Engineering an antibody Fv against a probable dihydroneopterin aldolase

The target was the probable dihydroneopterin aldolase of Chlamydia muridarum.

Target sequence: MYRLDVTNFRVWVSIGVSEQERYHKQPILVSVSLVFREEPKVCSTDEISDGICYAALVSLIEQTAANHPCALLERLAKVLLEKLEESLAQFVCKIDLRVSKERPPIPNLLSPVSFSISKEVP

Starting Fv, with each chain numbered sequentially: VH: EVQLVQSGAEVKKPGASVKVSCKASGYNSSRFIIHWVRQAPGQGLEWIGGIIPVRNKIFYRRKFQGRVTMTADTSTSTVYMELSSLRSEDTAVYYCARGGPFILALAYWGQGTLVTVSS VL: DVQVTQSPSSLSASVGDRVTITCRSSESRYDSDGVIDYSWYLHKPGKAPQLLIYENSTRASGVPDRFSGSGSGTDFTLTISSLQPEDFATYYCQQYRKYRHTFGQGTKVEIK

This is the structural model for those sequences.
Amino acid sequence: MYRLDVTNFRVWVSIGVSEQERYHKQPILVSVSLVFREEPKVCSTDEISDGICYAALVSLIEQTAANHPCALLERLAKVLLEKLEESLAQFVCKIDLRVSKERPPIPNLLSPVSFSISKEVP
Amino acid sequence: EVQLVQSGAEVKKPGASVKVSCKASGYNSSRFIIHWVRQAPGQGLEWIGGIIPVRNKIFYRRKFQGRVTMTADTSTSTVYMELSSLRSEDTAVYYCARGGPFILALAYWGQGTLVTVSS
Amino acid sequence: DVQVTQSPSSLSASVGDRVTITCRSSESRYDSDGVIDYSWYLHKPGKAPQLLIYENSTRASGVPDRFSGSGSGTDFTLTISSLQPEDFATYYCQQYRKYRHTFGQGTKVEIK
């Protein structure tokens, strides 16, 4: 099994149910795990062009979040997953995605609120 | 280096069929969806459909459903688009095109294949 | 089916002018099933189309800074901040949704 993990990449998005919460961008943490269909060629060649460009992956996540405003964390997760699947189906057979709201507006909630999706890519 | 190389120009009579090929090069080329887009003289660009070769997953624009067939030969990294029951309005340049990793838009285009339908 | 309409159909401008082309969809991006993105293409006679902007506002590799894209919902805009002689071409917007592409009818930009 060959897997690439990007953990807790911070994106600044306008998200939330109320207009007040959406008024300023807030940090959302995105974690992605990609399971490859076969050994990535870069493992044998050590050529940067033969692997997944990590900068391009996080840029896709950041641009997708910015271009698709959402009220709900679950909706943002679904939008990101769909974009990742459509963009990477040629390389990966499974995508695990987690999105976390670092500072949920809920009194006494001490930890981030997270939503996770796992999808097999046929 | 990504390259899409298409078959040469074709002249056909109304009612015939035409089959245009597109050979894709580059890493994992058979896993990318290959789209077909045409432009008739004096007209805009028109999406016809697309195929993911390794999954044989095919998408046709409704307008062409029933007249277009897309196939792939993954051993040669070649896709084919066949258009049947040709009419004069099918005279056009036919392009194959694809995106890249992280780019779903059509970043790479073949050179185009002129198909002329005349009596 | 989704319809994508460009305006204007054609325009004439001088070198240095700011040019704006608008693309409108019959369906809102926020109400649609799936992720919807817009792209812009430049097309010159005898050449294959060239991608300018994808994902609504991201410039493709090698595309000059004078090209910018923006928009939301049903309305999307390509702006050329200072028109150059090489920018004489036909421009197409294109909607992407779940492996499907829909092109606008095109906007021909002519240099005065």

All structures and binding effects described here were predicted by computation, not measured.

The first variant changed light-chain arginine 29 to isoleucine and valine 35 to tyrosine, both in CDR-L1. Arg29 had hydrogen-bonded to the backbone of target Asn67, and Val35 had rested against target His68 and Val79. The variant was predicted to perform far worse than the starting design, which remained the reference, the best design so far. No reliable binding arrangement emerged, and the two replacements could not be judged separately.

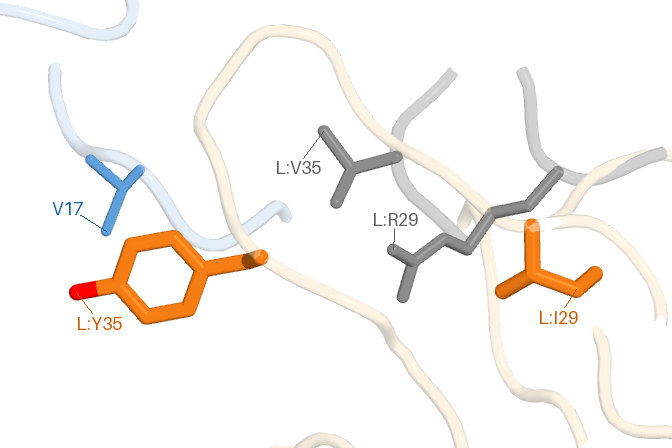
Light-chain arginine 29 to isoleucine and valine 35 to tyrosine, with the old binder overlaid on the new pose, old side chains in gray, new ones in orange and target Val17 in blue. Here and below, any dashes link polar atoms that lie close in one sampled model; only those that persist from model to model count as bonds in the text.

In CDR-L3, light-chain lysine 98, which only grazed target Glu86, was changed to asparagine. The prediction suggested no real difference in affinity, and the reference was kept. Asparagine grazed the same glutamate, so this side chain apparently contributed little here.

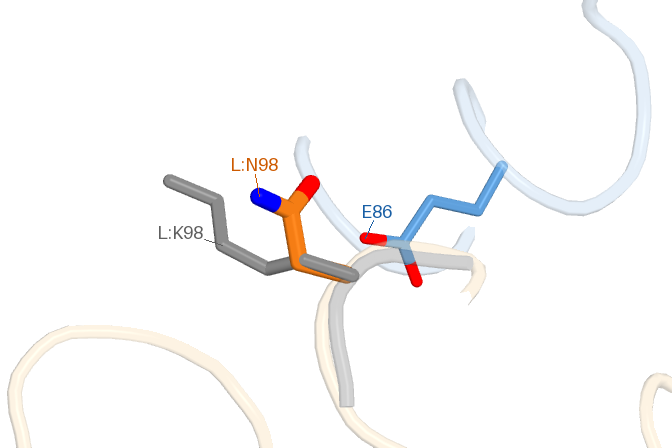
Light-chain lysine 98 to asparagine, beside target Glu86.

Heavy-chain arginine 55, in CDR-H2, was changed to tyrosine. The arginine had hydrogen-bonded to the backbone of target Pro122 while lying near the like charge of target Arg37. The replacement impaired predicted binding and was dropped. Tyrosine hydrogen-bonded to target Arg37 and the Ala89 backbone, but light-chain contacts with target His68 and Glu86 were lost, perhaps outweighing the relief of charge repulsion.

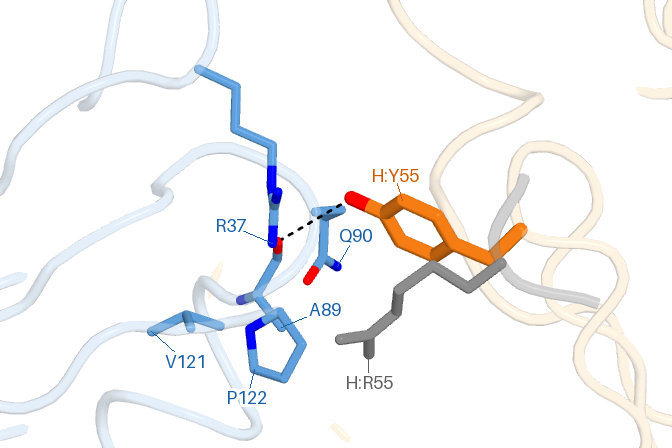
Heavy-chain arginine 55 to tyrosine, with target Arg37, Ala89 and Pro122.

In CDR-H3, heavy-chain phenylalanine 102 was changed to leucine. Its ring had occupied a hydrophobic patch formed by target Ile52, Ala56, Leu57, Leu60 and Leu88. The modelled interface was slightly better, and this variant became the reference. Leucine retained target Ala56, Leu57 and Leu88 and gained a backbone-to-backbone hydrogen bond with target Ser87. The smaller side chain may have let the loop settle more comfortably against the helices.

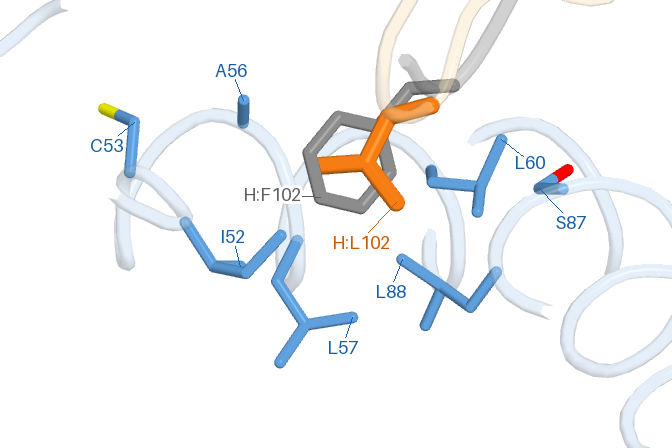
Heavy-chain phenylalanine 102 to leucine, among target Ile52, Ala56, Leu57, Leu60, Ser87 and Leu88.

Light-chain isoleucine 36, whose backbone hydrogen-bonded to target His68 from CDR-L1, was changed to leucine. This variant was predicted to perform worse than the reference and was set aside. Leu36 lost that bond and merely brushed target Asn67, and the salt bridge from light-chain Glu55 to target Lys83 disappeared. Isoleucine branches closer to the backbone, which may have helped shape the loop.

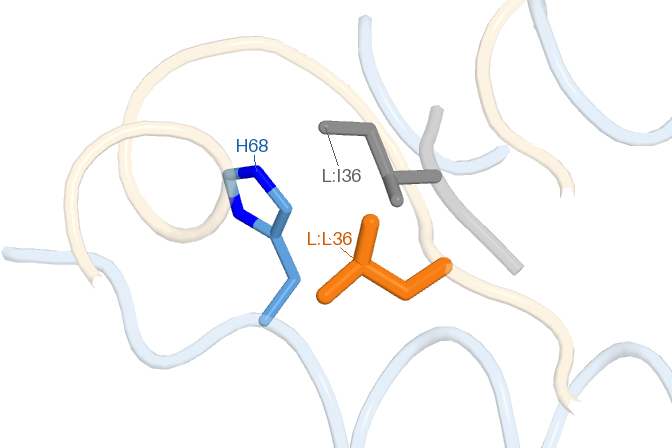
Light-chain isoleucine 36 to leucine, beside target His68.

Light-chain arginine 29, which now lay against target Asn67, was changed to asparagine. The computed result was a slight gain in affinity, and the replacement was carried forward. Asn29 hydrogen-bonded to target His68, and the Fv shifted, with heavy-chain Arg31 forming a salt bridge to target Glu38. A short polar side chain seemed to suit the target loop around His68.

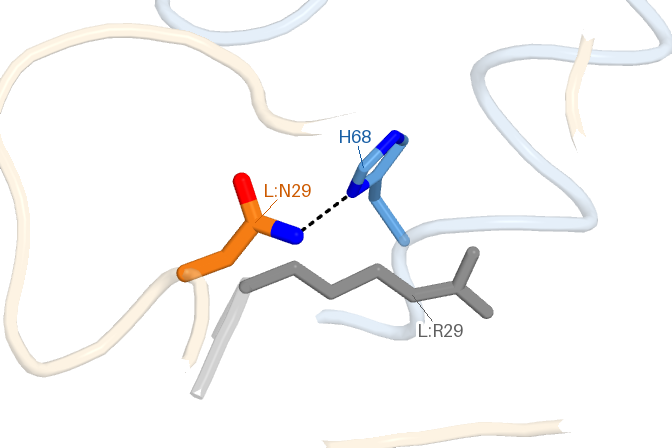
Light-chain arginine 29 to asparagine, near target His68, with the old binder overlaid on the new pose.

The next variant combined heavy-chain proline 101 to valine, heavy-chain leucine 102 to phenylalanine and light-chain glycine 34 to threonine. Pro101 had lacked a steady partner, Leu102 had occupied the hydrophobic patch, and Gly34 had grazed target Glu82. Together the replacements made no clear difference to predicted binding, and none was kept. Val101 met target Phe91, Phe102 reached target Ile52, and Thr34 still only grazed Glu82. Small gains and losses may have cancelled.

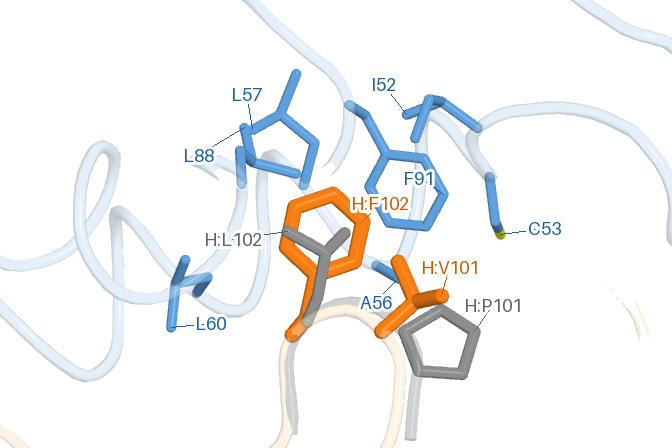
Heavy-chain proline 101 to valine and leucine 102 to phenylalanine, with target Ile52, Leu57, Leu60, Leu88 and Phe91.

Light-chain asparagine 29, the hydrogen-bond partner of target His68, was changed to isoleucine. The predicted interface was far worse than that of the reference, which was retained. The Fv could not be placed with confidence. Arginine and asparagine can both form side-chain hydrogen bonds, whereas isoleucine cannot, suggesting that this position needed a polar group.

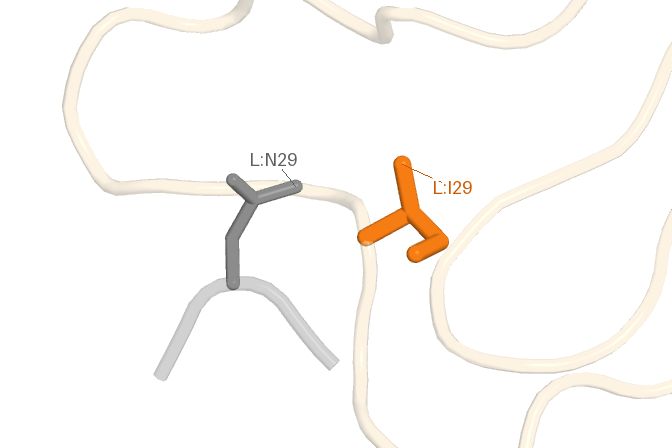
Light-chain asparagine 29 to isoleucine, with the old binder overlaid on the new pose.

Heavy-chain arginine 55 to tyrosine was then combined with light-chain asparagine 56 to glutamine and light-chain lysine 98 to glutamate. The old residues had contacted target Pro122, Asn67 and Glu86, respectively. The prediction pointed to a large loss of affinity, and the variant was discarded. No dependable pose was available to explain it. Tyr55 had already been unfavorable alone, and Glu98 might have been repelled by target Glu86.

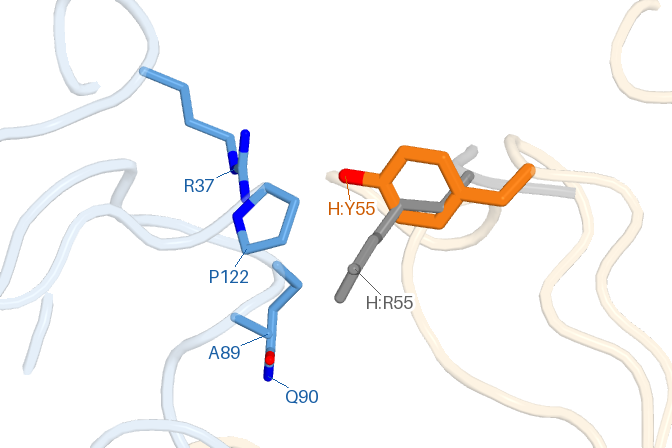
Heavy-chain arginine 55 to tyrosine, with target Arg37, Ala89, Gln90 and Pro122.

Another variant changed heavy-chain tyrosine 27 to aspartate, light-chain asparagine 29 to phenylalanine and light-chain valine 35 to arginine. Tyr27, in CDR-H1, had leaned on target Lys41 and Asp50, Asn29 had bonded to target His68, and Val35 had covered target His68 and Val79. Expected affinity fell sharply, and the reference stood. No trustworthy arrangement was found. Losing the polar group at light-chain position 29 was a plausible cause, although the other replacements could have contributed.

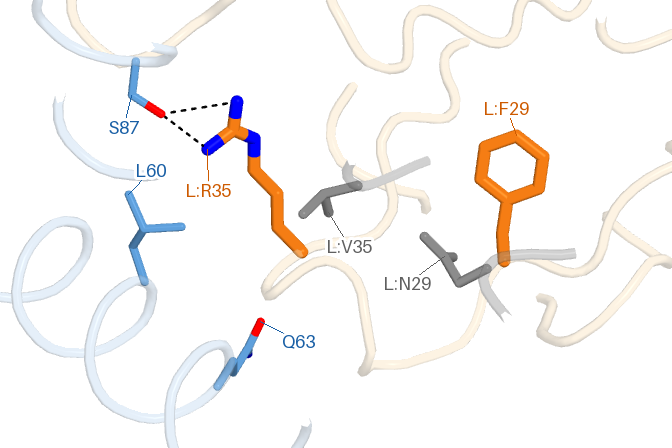
Light-chain asparagine 29 to phenylalanine and valine 35 to arginine, with target Leu60, Gln63 and Ser87 and the old binder overlaid on the new pose.

Heavy-chain leucine 102, nestled against target Ala56, Leu57, Leu60 and Leu88, was returned to phenylalanine on its own. The replacement was predicted to impair binding, so leucine stayed. The ring added target Ile52, but CDR-H2 lost contacts with target Gln90 and Pro122. Extra bulk in the patch apparently carried a cost, which the accompanying replacements may have offset when Phe102 was tried with heavy-chain Val101 and light-chain Thr34.

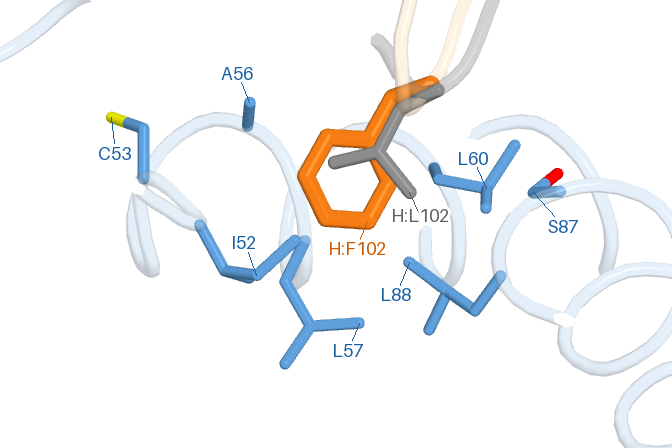
Heavy-chain leucine 102 to phenylalanine, among target Ile52, Ala56, Leu57, Leu60 and Leu88.

In CDR-L2, light-chain glutamate 55 was changed to threonine. The glutamate had formed a salt bridge with target Lys83 and, through its backbone, a hydrogen bond with target Asn67. The modelled interface was about equal to that of the reference, which was kept. Threonine gave up both bonds and rested against target Gln63. The Fv shifted, and new CDR-H1 hydrogen bonds to target Glu38 and Gln90 may have compensated.

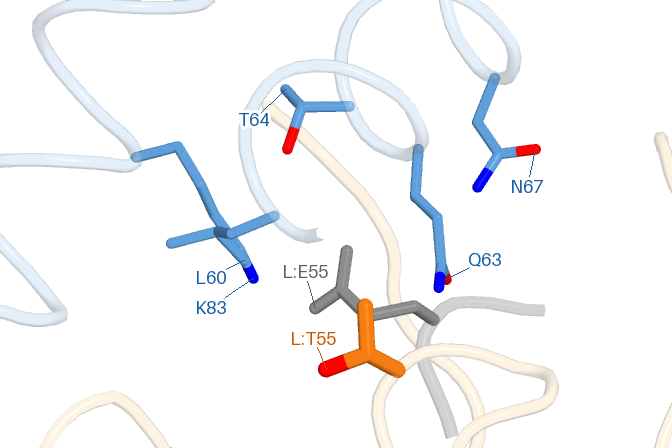
Light-chain glutamate 55 to threonine, with target Gln63, Asn67 and Lys83.

Heavy-chain arginine 55 to serine was paired with light-chain valine 35 to histidine. Arg55 had bonded to the backbone of target Pro122 near target Arg37, and Val35 had touched target His68 and Val79. By prediction, this variant probably performed worse than the reference, and it was not adopted. Ser55 had no steady partner, while His35 lay against target Thr64, Val79 and Lys83. The Fv moved and lost heavy-chain contacts with target Glu38, Gln90 and Phe91, a change that either replacement could have caused.

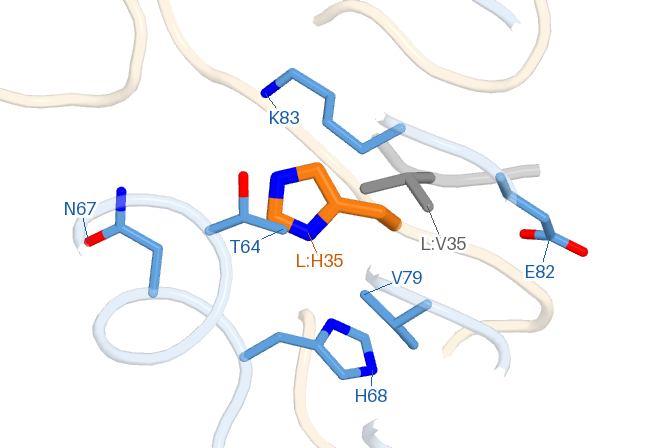
Light-chain valine 35 to histidine, with target Thr64, His68, Val79 and Lys83.

Light-chain aspartate 37, in CDR-L1, was changed to glutamate. It had made a hydrogen bond to target His68 and a salt bridge to target Lys83. Computed affinity was essentially unchanged, and aspartate stayed. The longer side chain kept the salt bridge but not the hydrogen bond, suggesting that the charge mattered more than the bond to His68.

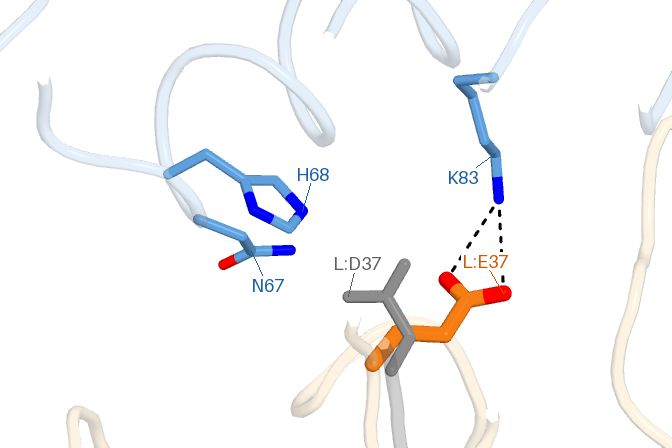
Light-chain aspartate 37 to glutamate, with target Asn67, His68 and Lys83.

Heavy-chain proline 101 to valine was next combined with light-chain aspartate 31 to glutamate, in CDR-L1. Neither old residue had touched the target consistently. The pair slightly improved predicted binding, and both entered the reference. Val101 lay against target Phe91, Glu31 remained without a partner, and light-chain Tyr96 gained a hydrogen bond to target Glu86. The hydrophobic contact with Phe91 offered a plausible explanation, but neither replacement was tested alone.

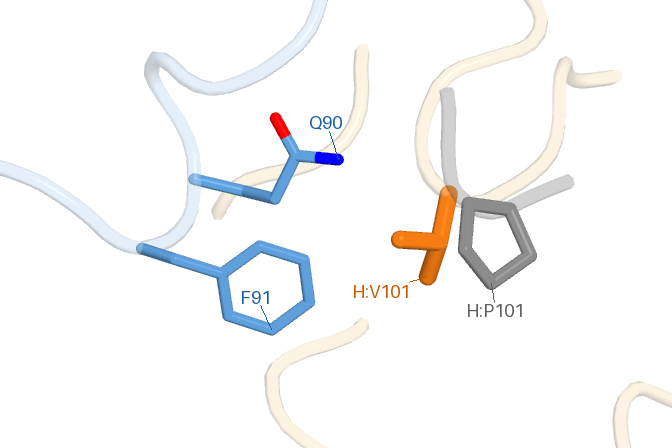
Heavy-chain proline 101 to valine, beside target Gln90 and Phe91.

The following variant changed heavy-chain asparagine 28 to histidine, heavy-chain phenylalanine 32 to tyrosine and light-chain serine 57 to leucine. In CDR-H1, Asn28 had brushed target Glu38, Gln90 and Phe91, and Phe32 had rested on the latter two; Ser57, in CDR-L2, had grazed target Gln63. The modelled interface was worse, and the reference was retained. His28 hydrogen-bonded to target Glu38, Tyr32 kept only Phe91, and Leu57 skimmed target Asn67. Meanwhile CDR-H3 lost contacts with target Phe91 and Lys83, so the larger side chains may have disturbed its seating.

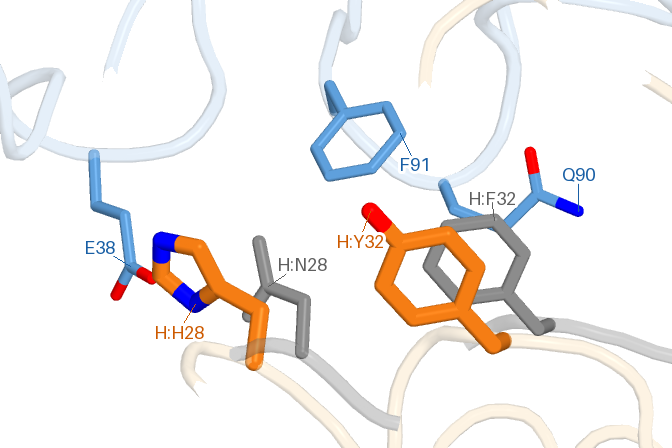
Heavy-chain asparagine 28 to histidine and phenylalanine 32 to tyrosine, with target Glu38, Gln90 and Phe91.

Light-chain glycine 34 to asparagine was tried with light-chain asparagine 56 to glutamine. Gly34 had grazed target Glu82, and Asn56 had lain against target Asn67. The variant was predicted to perform on par with the reference and was not carried forward. Both new residues made only glancing contact with the same partners, suggesting that these positions tolerated modest polar replacements.

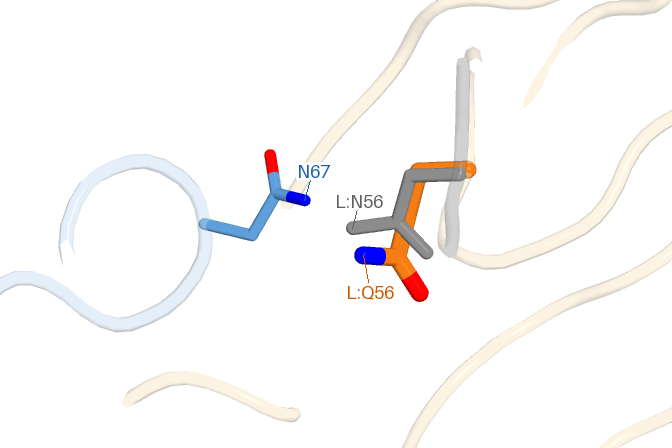
Light-chain asparagine 56 to glutamine, beside target Asn67.

Within CDR-L1, light-chain tyrosine 30 was changed to isoleucine, glycine 34 to threonine and valine 35 to tyrosine. Tyr30 had rested on target Pro69, Gly34 had brushed target Glu82, and Val35 had covered target His68 and Val79. The prediction showed a gain in affinity, and this variant became the reference. Tyr35 kept the valine's partners, extended across target Glu82 and Lys83, and hydrogen-bonded to target Glu86, whereas Ile30 and Thr34 made only faint contacts. A ring tipped with a hydroxyl seemed well suited to this partly hydrophobic, partly charged helix, although the gain belonged to all three replacements together. Tyr35 had also appeared in the first variant, where light-chain Ile29, very unfavorable on its own, may have masked any benefit.

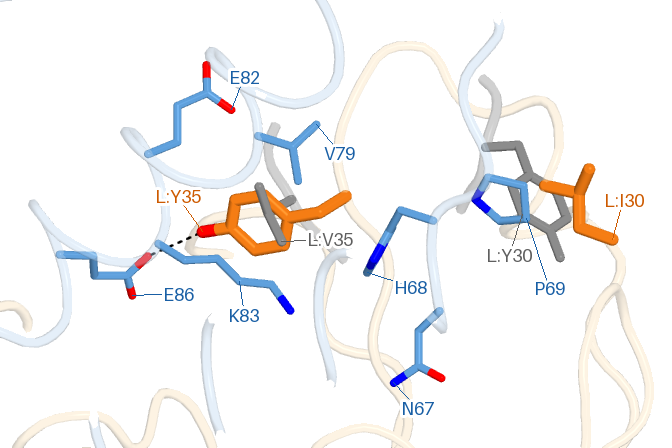
Light-chain tyrosine 30 to isoleucine and valine 35 to tyrosine, with target His68, Pro69, Val79, Glu82, Lys83 and Glu86.

Light-chain lysine 98, which by now formed a salt bridge with target Glu82, was changed to arginine. The replacement made no real difference to predicted binding, and lysine was kept. Arginine bridged to both target Glu82 and Glu85 but also approached target Lys119, whose repulsion may have cancelled the added attraction.

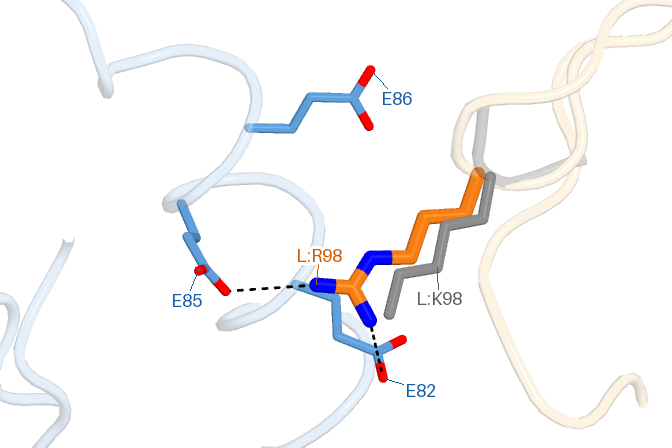
Light-chain lysine 98 to arginine, with target Glu82, Glu85 and Glu86.

The best design overall carried heavy-chain Val101 and Leu102 together with light-chain Asn29, Ile30, Glu31, Thr34 and Tyr35. It was predicted to bind far better than the starting Fv, although its interface was modelled with only moderate confidence.

Final Fv: VH: EVQLVQSGAEVKKPGASVKVSCKASGYNSSRFIIHWVRQAPGQGLEWIGGIIPVRNKIFYRRKFQGRVTMTADTSTSTVYMELSSLRSEDTAVYYCARGGVLILALAYWGQGTLVTVSS VL: DVQVTQSPSSLSASVGDRVTITCRSSESNIESDTYIDYSWYLHKPGKAPQLLIYENSTRASGVPDRFSGSGSGTDFTLTISSLQPEDFATYYCQQYRKYRHTFGQGTKVEIK

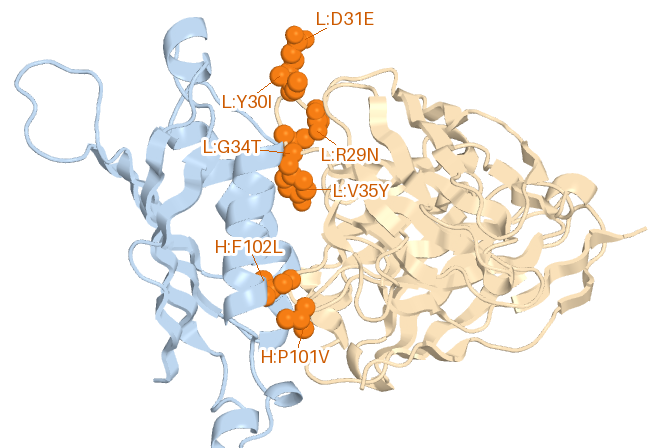
The whole final complex, with the target in pale blue, the Fv in pale orange and the side chains that differ from the start as orange spheres.

Taken together, the predictions favored a hydrophobic CDR-H3 of moderate bulk. Leucine suited heavy-chain position 102 better than phenylalanine against target Ala56, Leu57, Leu60 and Leu88, flanked by heavy-chain Val101 on target Phe91 and heavy-chain Leu104 on target Lys83, Glu86 and Ser87. The original CDR-H1 residues covered target Glu38 and Gln90, and heavy-chain Arg55 ended in a salt bridge with target Glu85.

On the light chain, the predictions favored a polar residue at position 29, preferably asparagine, even though it had no steady contact in the final model. They also favored Ile36, with its backbone bond to target His68, and Tyr35 reaching toward target Glu86, at least in company with Ile30 and Thr34. Complementary charges completed the interface, with light-chain Asp37 and Glu55 facing target Lys83 and light-chain Lys98 facing target Glu82, though each tolerated some replacement. The predictions argued against hydrophobic residues at light-chain position 29, leucine at light-chain position 36 and tyrosine at heavy-chain position 55, and more generally against gaining a local contact at the expense of established ones elsewhere.